Designing a minibinder against a DUF2087 protein from Ornithinimicrobium

A binder at this site must cover a patch of aliphatic and aromatic side chains that is bordered by charged ones. Burying the nonpolar surface is favorable, but any charge stripped of water along the way needs a new partner. The target is a DUF2087 domain-containing protein from Ornithinimicrobium, possibly just one domain of it, and the binder is a helical protein of 94 residues.

Target sequence: MSIDPTYPYAVPRTFQLAVPEPGCPRTATVLTEILLGDLRCRRRWLRHTQRLGGRQPNQAGVAWVLALTLWERGEIPESRRTLPRSLKDRVSRALNGRLVSASTLALFVDAFDMTEEQEQQLYAAWSADYADVPAGTEFSSLTWRSS

Starting binder: SVRLSAEELFRALEENIDELPGGRREQIERIKRKAREALERLVREGASLDAKAAAVARIIGEELPEMSRRAFAYAVFKVHVIFYKLARRKARAQ

Predicted complex (target, then binder):
């Protein structure tokens, strides 16, 4: 097993410029394509907002779709009038290419009733992003083989 | 709110086992046995659906140590999807 070259590489910051952070940019791209391009998905979040979206779907609208699913399951306290702040943050991170957990991705797939093809597209993107994250980073709720 | 029994969760896992990373038959049988035991315990403890999915994915990773990082990432993701869809289906049947 060769040493992952990104470990010694993920290294010195340069003082002239921005600090790159690990993220899931491919996941954000595919997720945005699904939520804007699939009319079933687009209509679901449009029910909760008057904003049609632009380059991204409306984040509050998306968060409402997720919240309704979580409330339906009893996973969060039932409050049909306000969004949990943490849920808004999860949506923002996912759509802006930040690190995304497996549970958050699964929630998107379920809440938007995504097709198997869309699920596979999203997984392929997330898997590629996950491969670029340094080993030992808490990328999901599970750390590979070091639990 | 939705309550899922250990039997319902295990059946959903079993029905989708062929879509998860595979191994030798004895490895798969150990995964099933350990997953059932873990789900029974976690249901009794009132654990979240995420905790149940994470536990199953951990067992898969432990029993299939040759699995690639990508295969494990798939297992983690797929187990969450399986359990979430089961929970939603049950919620709508109520």
């Amino acid at each position: 097993m060769s040493i992952d070259p990104t470990y010694p590489y993920a290294v010195p910051r340069t003082f002239q410029l921005a600090v790159p952070e690990p993220g899931c940019p491919r996941t954000a791209t595919v997720l945005t394509e699904i939520l804007l391009g699939d009319l079933r998905c687009r209509r679901r979040w449009l029910r909760h907002t008057q904003r049609l979206g632009g380059r991204q779907p409306n984040q509050a609208g998306v968060a409402w779709v997720l919240a309704l699913t979580l409330w339906e399951r009893g996973e969060i306290p039932e409050s049909r009038r306000t969004l949990p702040r943490s849920l808004k943050d999860r949506v923002s991170r996912a759509l802006n290419g930040r690190l995304v957990s497996a549970s958050t991705l699964a929630l998107f797939v379920d809440a938007f009733d995504m097709t198997e093809e869309q699920e596979q597209q999203l997984y392929a993107a997330w898997s590629a992003d996950y491969a670029d994250v340094p080993a030992g980073t808490e990328f999901s709720s599970l750390t590979w083989r070091s639990s | 709110s939705v309550r899922l029994s250990a039997e319902e969760l295990f059946r959903a896992l079993e029905e989708n086992i062929d879509e998860l990373p595979g191994g030798r038959r004895e490895q798969i049988e150990r995964i099933k046995r350990k997953a059932r035991e873990a789900l029974e315990r976690l249901v009794r403890e009132g654990a979240s659906l995420d905790a149940k999915a994470a536990a199953v994915a951990r067992i898969i990773g432990e029993e299939l140590p040759e699995m690639s990082r990508r295969a494990f990432a798939y297992a983690v993701f797929k187990v969450h999807v399986i359990f979430y869809k089961l929970a939603r289906r049950k919620a709508r049947a109520q």

All structures and binding effects described here come from calculation rather than experiment.

The starting binder lays its fourth helix across the site. Its F77 sits among target L105, V109, Y123 and W126, with binder A73, Y74, H80, V81 and Y84 covering the neighboring surface. Toward one end of the helix, binder R69 hydrogen bonds to the target backbone. Farther along, binder K78 and K85 pair with target E119, R88 with target D110, and R92 with target E72. Every substitution is in the binder, and each mutant is made from and compared with the current lead, the best design up to that point.

Mutant 1. A54E+F72Y+R88F is predicted to bind more tightly than the starting design. Binder R88, late in helix 4, forms a salt bridge with target D110 but also lies near the like charge of target R44. Phenylalanine gives up the bridge, removes the possible repulsion and still rests against D110. Binder E54 in helix 3 only grazes the target, as does Y72 in helix 4, which loses the phenylalanine's contact with target L142. Elsewhere, binder Y74 gains a hydrogen bond to target Q120. No one substitution can be given the credit, and all three pass into the current lead.

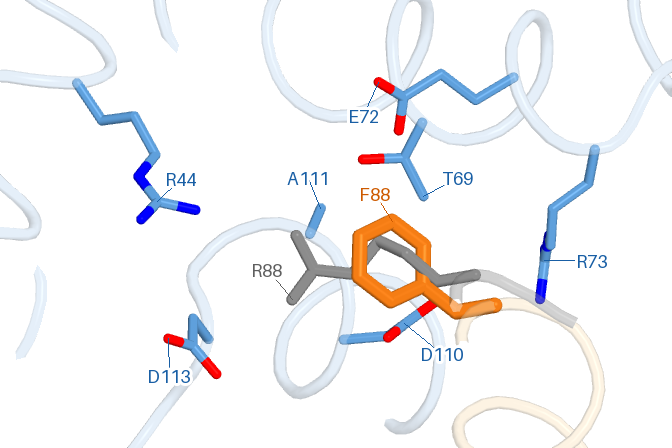
R88F beside target R44, E72, R73 and D110, with the old side chain in gray, the new one in orange and target residues in blue. Only one of the repeated predictions is pictured each time, with dashes for its possible hydrogen bonds; some don't hold up in repeat predictions, and the text doesn't count them.

Mutant 2. K85R is expected to hurt greatly. Binder K85, in helix 4, forms a salt bridge with target E119. Arginine preserves the charge, yet the complex can no longer be modelled with confidence. Its longer reach and broad guanidinium group may fit this spot poorly, though there is no reliable structure to confirm that. The lysine stays.

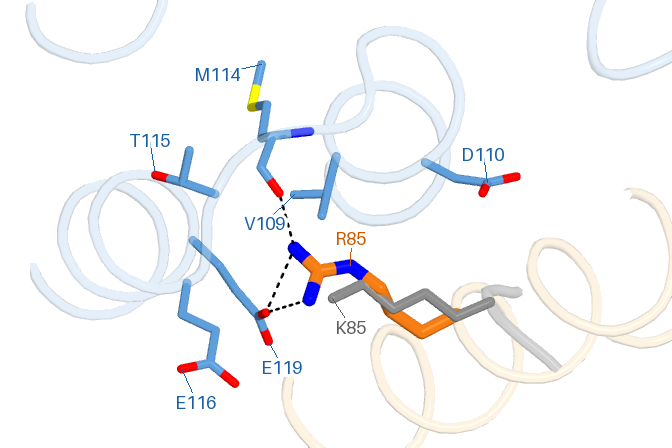
K85R near target V109, D110 and E119.

Mutant 3. K78R is far inferior by the score. In the current lead, binder K78 lies against target Y123 near the middle of helix 4. Arginine often stacks well on aromatic rings, but this mutant has no dependable docked position, so contacts cannot explain the loss. K78 is retained.

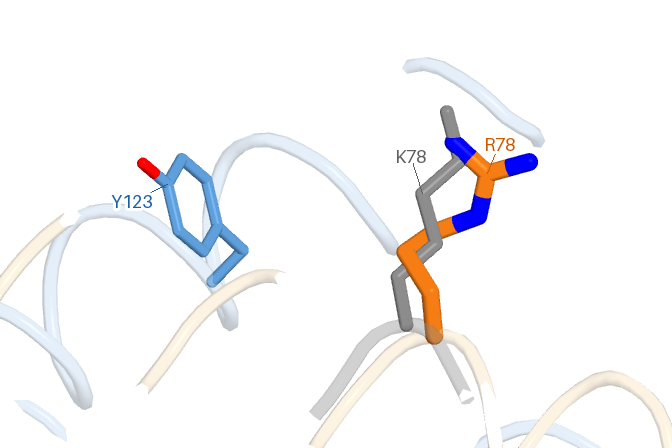
K78R next to target Y123.

Mutant 4. With F88L, the modelled interaction gets much stronger. Phenylalanine at this helix 4 position contacts only target D110, whereas leucine reaches target T69, E72, R73 and D110. These residues are polar, but their carbon atoms offer a surface that a compact, branched side chain seems to fit better than a rigid ring. Binder V2 also regains contact with target R73, and binder E54 forms a salt bridge with target R145. This mutant becomes the current lead.

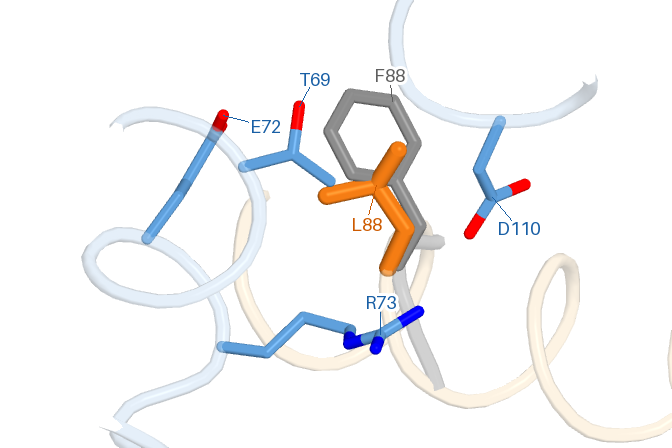
F88L among target T69, E72, R73 and D110.

Mutant 5. S1Y+F77I+V81R is predicted to bind much more weakly. At the center of helix 4, binder F77 touches target L105, V109, L122, Y123 and W126, and isoleucine keeps only the last two. Arginine at 81 makes salt bridges with target D110 and E119 but loses the valine's contacts with target A106 and Y123. The N-terminal tyrosine meets target G74 and P77, while neighboring binder V2 loses its backbone hydrogen bond to target R73. The new ion pairs probably fail to repay the lost nonpolar packing, although the substitutions are not tested separately. None is kept.

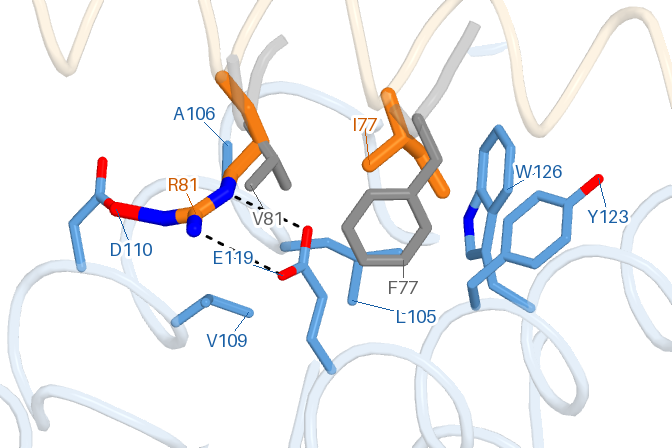
F77I and V81R facing target L105, A106, V109, D110, E119, Y123 and W126.

Mutant 6. K85S is predicted to be severely damaging. Serine hydrogen bonds to target D110 in place of the lysine's salt bridge with target E119. Binder K78 takes up E119 instead, and binder V81 loses contact with target V109 and Y123. Since arginine also fares badly at 85, the position appears to need lysine's particular length and shape along with its charge. The current lead stands.

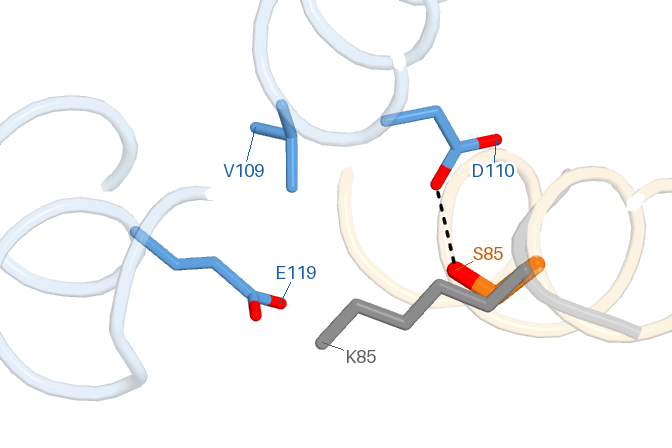
K85S with target V109, D110 and E119.

Mutant 7. For R69Y+R70K+H80N, the modelled interaction is far weaker. All three positions are in helix 4. In the current lead, binder R69 hydrogen bonds to the backbone of target Y130 and V133, binder R70 lies along target S127 and A128, and binder H80 covers target A102 and S103. Tyrosine cannot reproduce arginine's array of hydrogen bond donors, which is one plausible cause. The mutant's placement is too uncertain to apportion blame, and it is set aside.

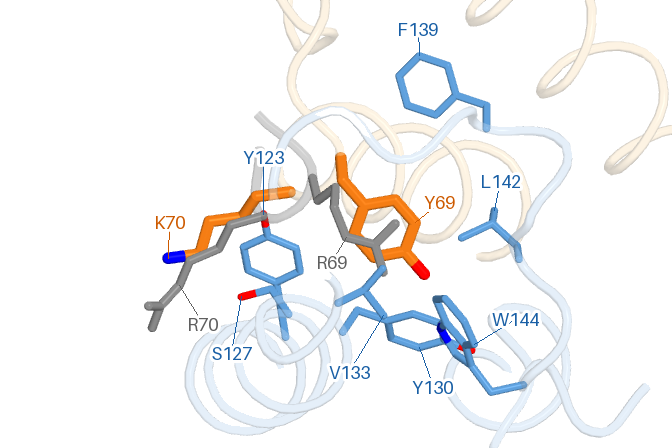
R69Y and R70K near target S127, Y130, V133 and F139.

Mutant 8. E54A+R58P+A91M is expected to hurt substantially. In helix 3, alanine at 54 gives up the glutamate's contact with target L142 and its salt bridge with target R145. Proline replaces an arginine that only brushes L142, and it may distort the helix because it lacks a backbone NH. Methionine at 91, near the end of helix 4, finds no lasting partner, and binder V2 loses its hold on target R73. Any of these could contribute, and the current lead is unchanged.

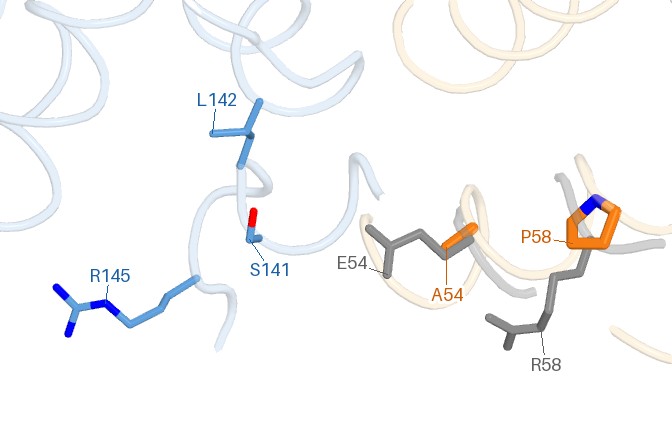
E54A and R58P opposite target S141, L142 and R145.

Mutant 9. L88T is predicted to be tolerated, scoring about level with the current lead. Threonine gives up much of the leucine's packing but hydrogen bonds to target R73 and D110, so polar contacts may compensate for nonpolar ones at this edge. The salt bridge between binder E54 and target R145 disappears too, which suggests that it is dispensable. With no gain, leucine stays.

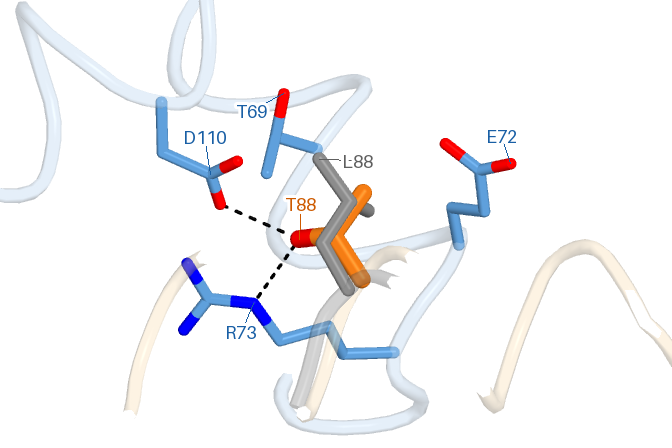
L88T beside target T69, E72, R73 and D110.

Mutant 10. K85F is predicted to bind far more weakly. Phenylalanine cannot replace the salt bridge to target E119, and no trustworthy arrangement of the complex emerges. A bulky nonpolar ring is presumably a poor neighbor for the carboxylates of target D110 and E119. K85 is again retained.

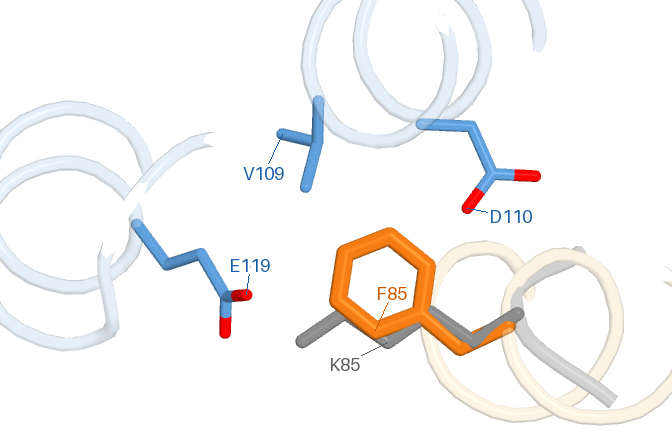
K85F laid onto the earlier design's pose, with target V109, D110 and E119.

Mutant 11. R92Q is inferior by the score. Binder R92, at the end of helix 4, rests against target E72 and forms a salt bridge with it. Glutamine still touches E72 and hydrogen bonds to it, but carries no charge. The loss suggests that the ion pair is worth more than a neutral hydrogen bond here, so arginine stays.

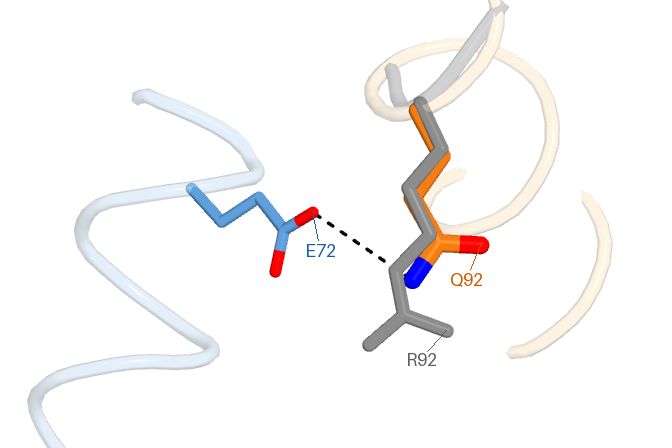
R92Q with target E72.

Mutant 12. R69I makes the modelled interaction much weaker. Isoleucine touches target Y130 and A131, but it loses the arginine's contact with target F139 and has no side-chain donors for the backbone of target Y130 and V133. This single substitution shows the position's importance in the model, probably because arginine combines a long reach with hydrogen bonding. R69 is kept.

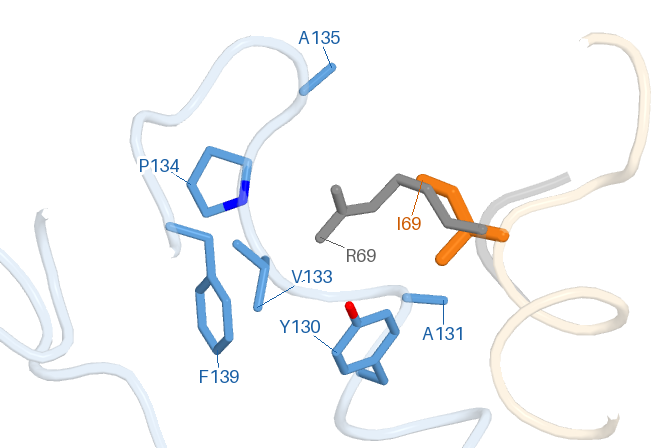
R69I near target Y130, A131, V133 and F139.

Mutant 13. R70H+K78Q+L88M is predicted to be highly damaging. Histidine at 70 keeps contact with target S127 but loses target A128, and glutamine at 78 no longer rests on target Y123. Methionine at 88 touches the same four target residues as leucine. Binder F77 and V81 also lose contact with target L122 and V109, respectively. The contacts point more toward positions 70 and 78 than 88, without isolating a cause. The current lead stands.

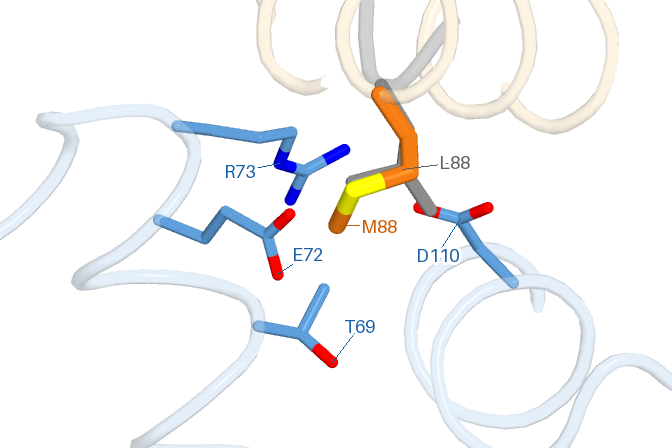
L88M among target T69, E72, R73 and D110.

Mutant 14. R69L+Y72W+L88Y scores far below the current lead. Leucine at 69, like isoleucine, cannot supply the arginine's hydrogen bonds. Tryptophan enlarges binder position 72, where tyrosine has no consistent contact with the target, and tyrosine at 88 restores a ring where leucine outperforms phenylalanine. Earlier mutants thus make 69 and 88 suspects, but the complex is not modelled reliably enough to check. The substitutions are discarded.

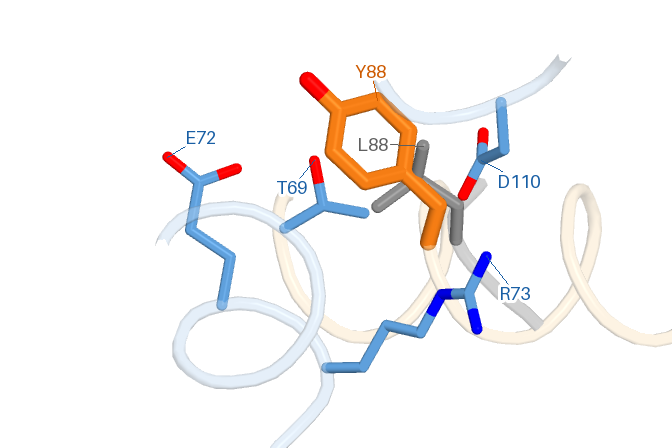
L88Y with target T69, E72, R73 and D110.

Mutant 15. D50N+Y74H+F77W is expected to weaken binding greatly. Binder D50, in helix 3, hydrogen bonds to target S103 and pairs with target R145, whereas asparagine makes only glancing contacts. Histidine at 74 trades the tyrosine's hydrogen bonds with target Q120 and S127 for one with target Y123. Tryptophan at 77 keeps all the phenylalanine's neighbors and adds target E119. Lost polar contacts or crowding by the larger ring could each be responsible, and none of the three is adopted.

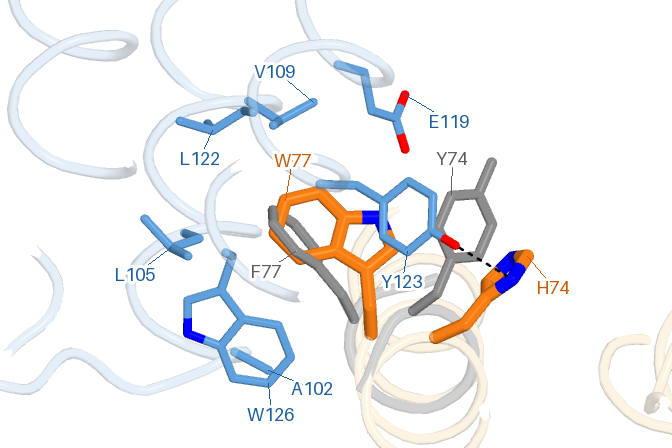
F77W and Y74H against target L105, V109, E119, L122, Y123 and W126.

Mutant 16. A73G+F77L+L88R leaves predicted binding about the same. Glycine at 73 only skims target W126, S127 and Y130, against which the alanine fits closely. Leucine at 77 loses target V109 and L122 but keeps L105, Y123 and W126 and adds A102. Arginine at 88 forms salt bridges with target D110 and D113, which may offset the reduced packing. Arginine, the starting residue there, is therefore workable in this combination, but the current lead is not displaced.

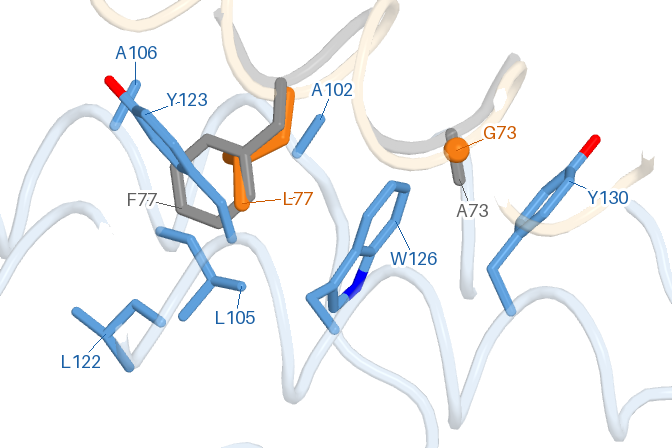
F77L and A73G facing target A102, L105, Y123, W126 and Y130.

Mutant 17. A51K is predicted to be neutral. Neither alanine nor lysine at this helix 3 position makes a persistent contact with the target. The hydrogen bonds from binder D50 and Y84 to target S103 drop out, as does the bridge from binder E54 to target R145, without an evident cost. Alanine stays.

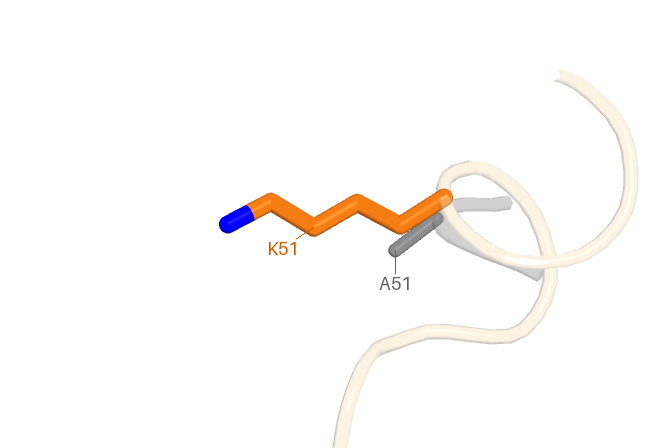
A51K, with no target residue close enough to be drawn.

The best design overall is mutant 4, which differs from the start by A54E+F72Y+R88L. It is predicted to bind much more tightly than the starting binder, and its interface is modelled with confidence.

Final binder: SVRLSAEELFRALEENIDELPGGRREQIERIKRKAREALERLVREGASLDAKAEAVARIIGEELPEMSRRAYAYAVFKVHVIFYKLALRKARAQ

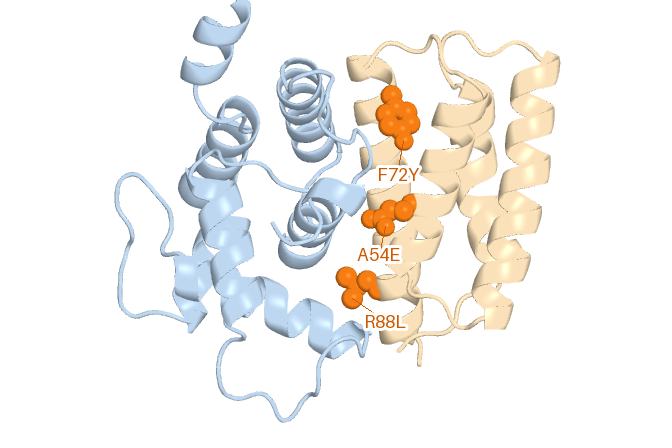
The whole final complex, with the target in pale blue, the binder in pale orange and the side chains that differ from the start as orange spheres.

The predictions favor a helix with a nonpolar center and specific polar anchors on either side. At the center, binder F77 and V81 cover the surface around target L105, V109, Y123 and W126, flanked by binder A73, Y74, H80 and Y84. The evidence here comes only from combined substitutions: leucine at 77 is tolerated in one mutant, while those carrying isoleucine or tryptophan score poorly. The anchors are better established. The models favor arginine at binder position 69 for the backbone of target Y130 and V133, lysine at 85 for target E119, lysine at 78 against target Y123, and arginine at 92 for target E72.

At binder position 88, the predictions favor leucine or threonine over phenylalanine, while the helix 3 contacts with target S103 and R145 appear more expendable. They argue against removing the charge at 69, 85 or 92, and against assuming that arginine can stand in for lysine at 78 or 85.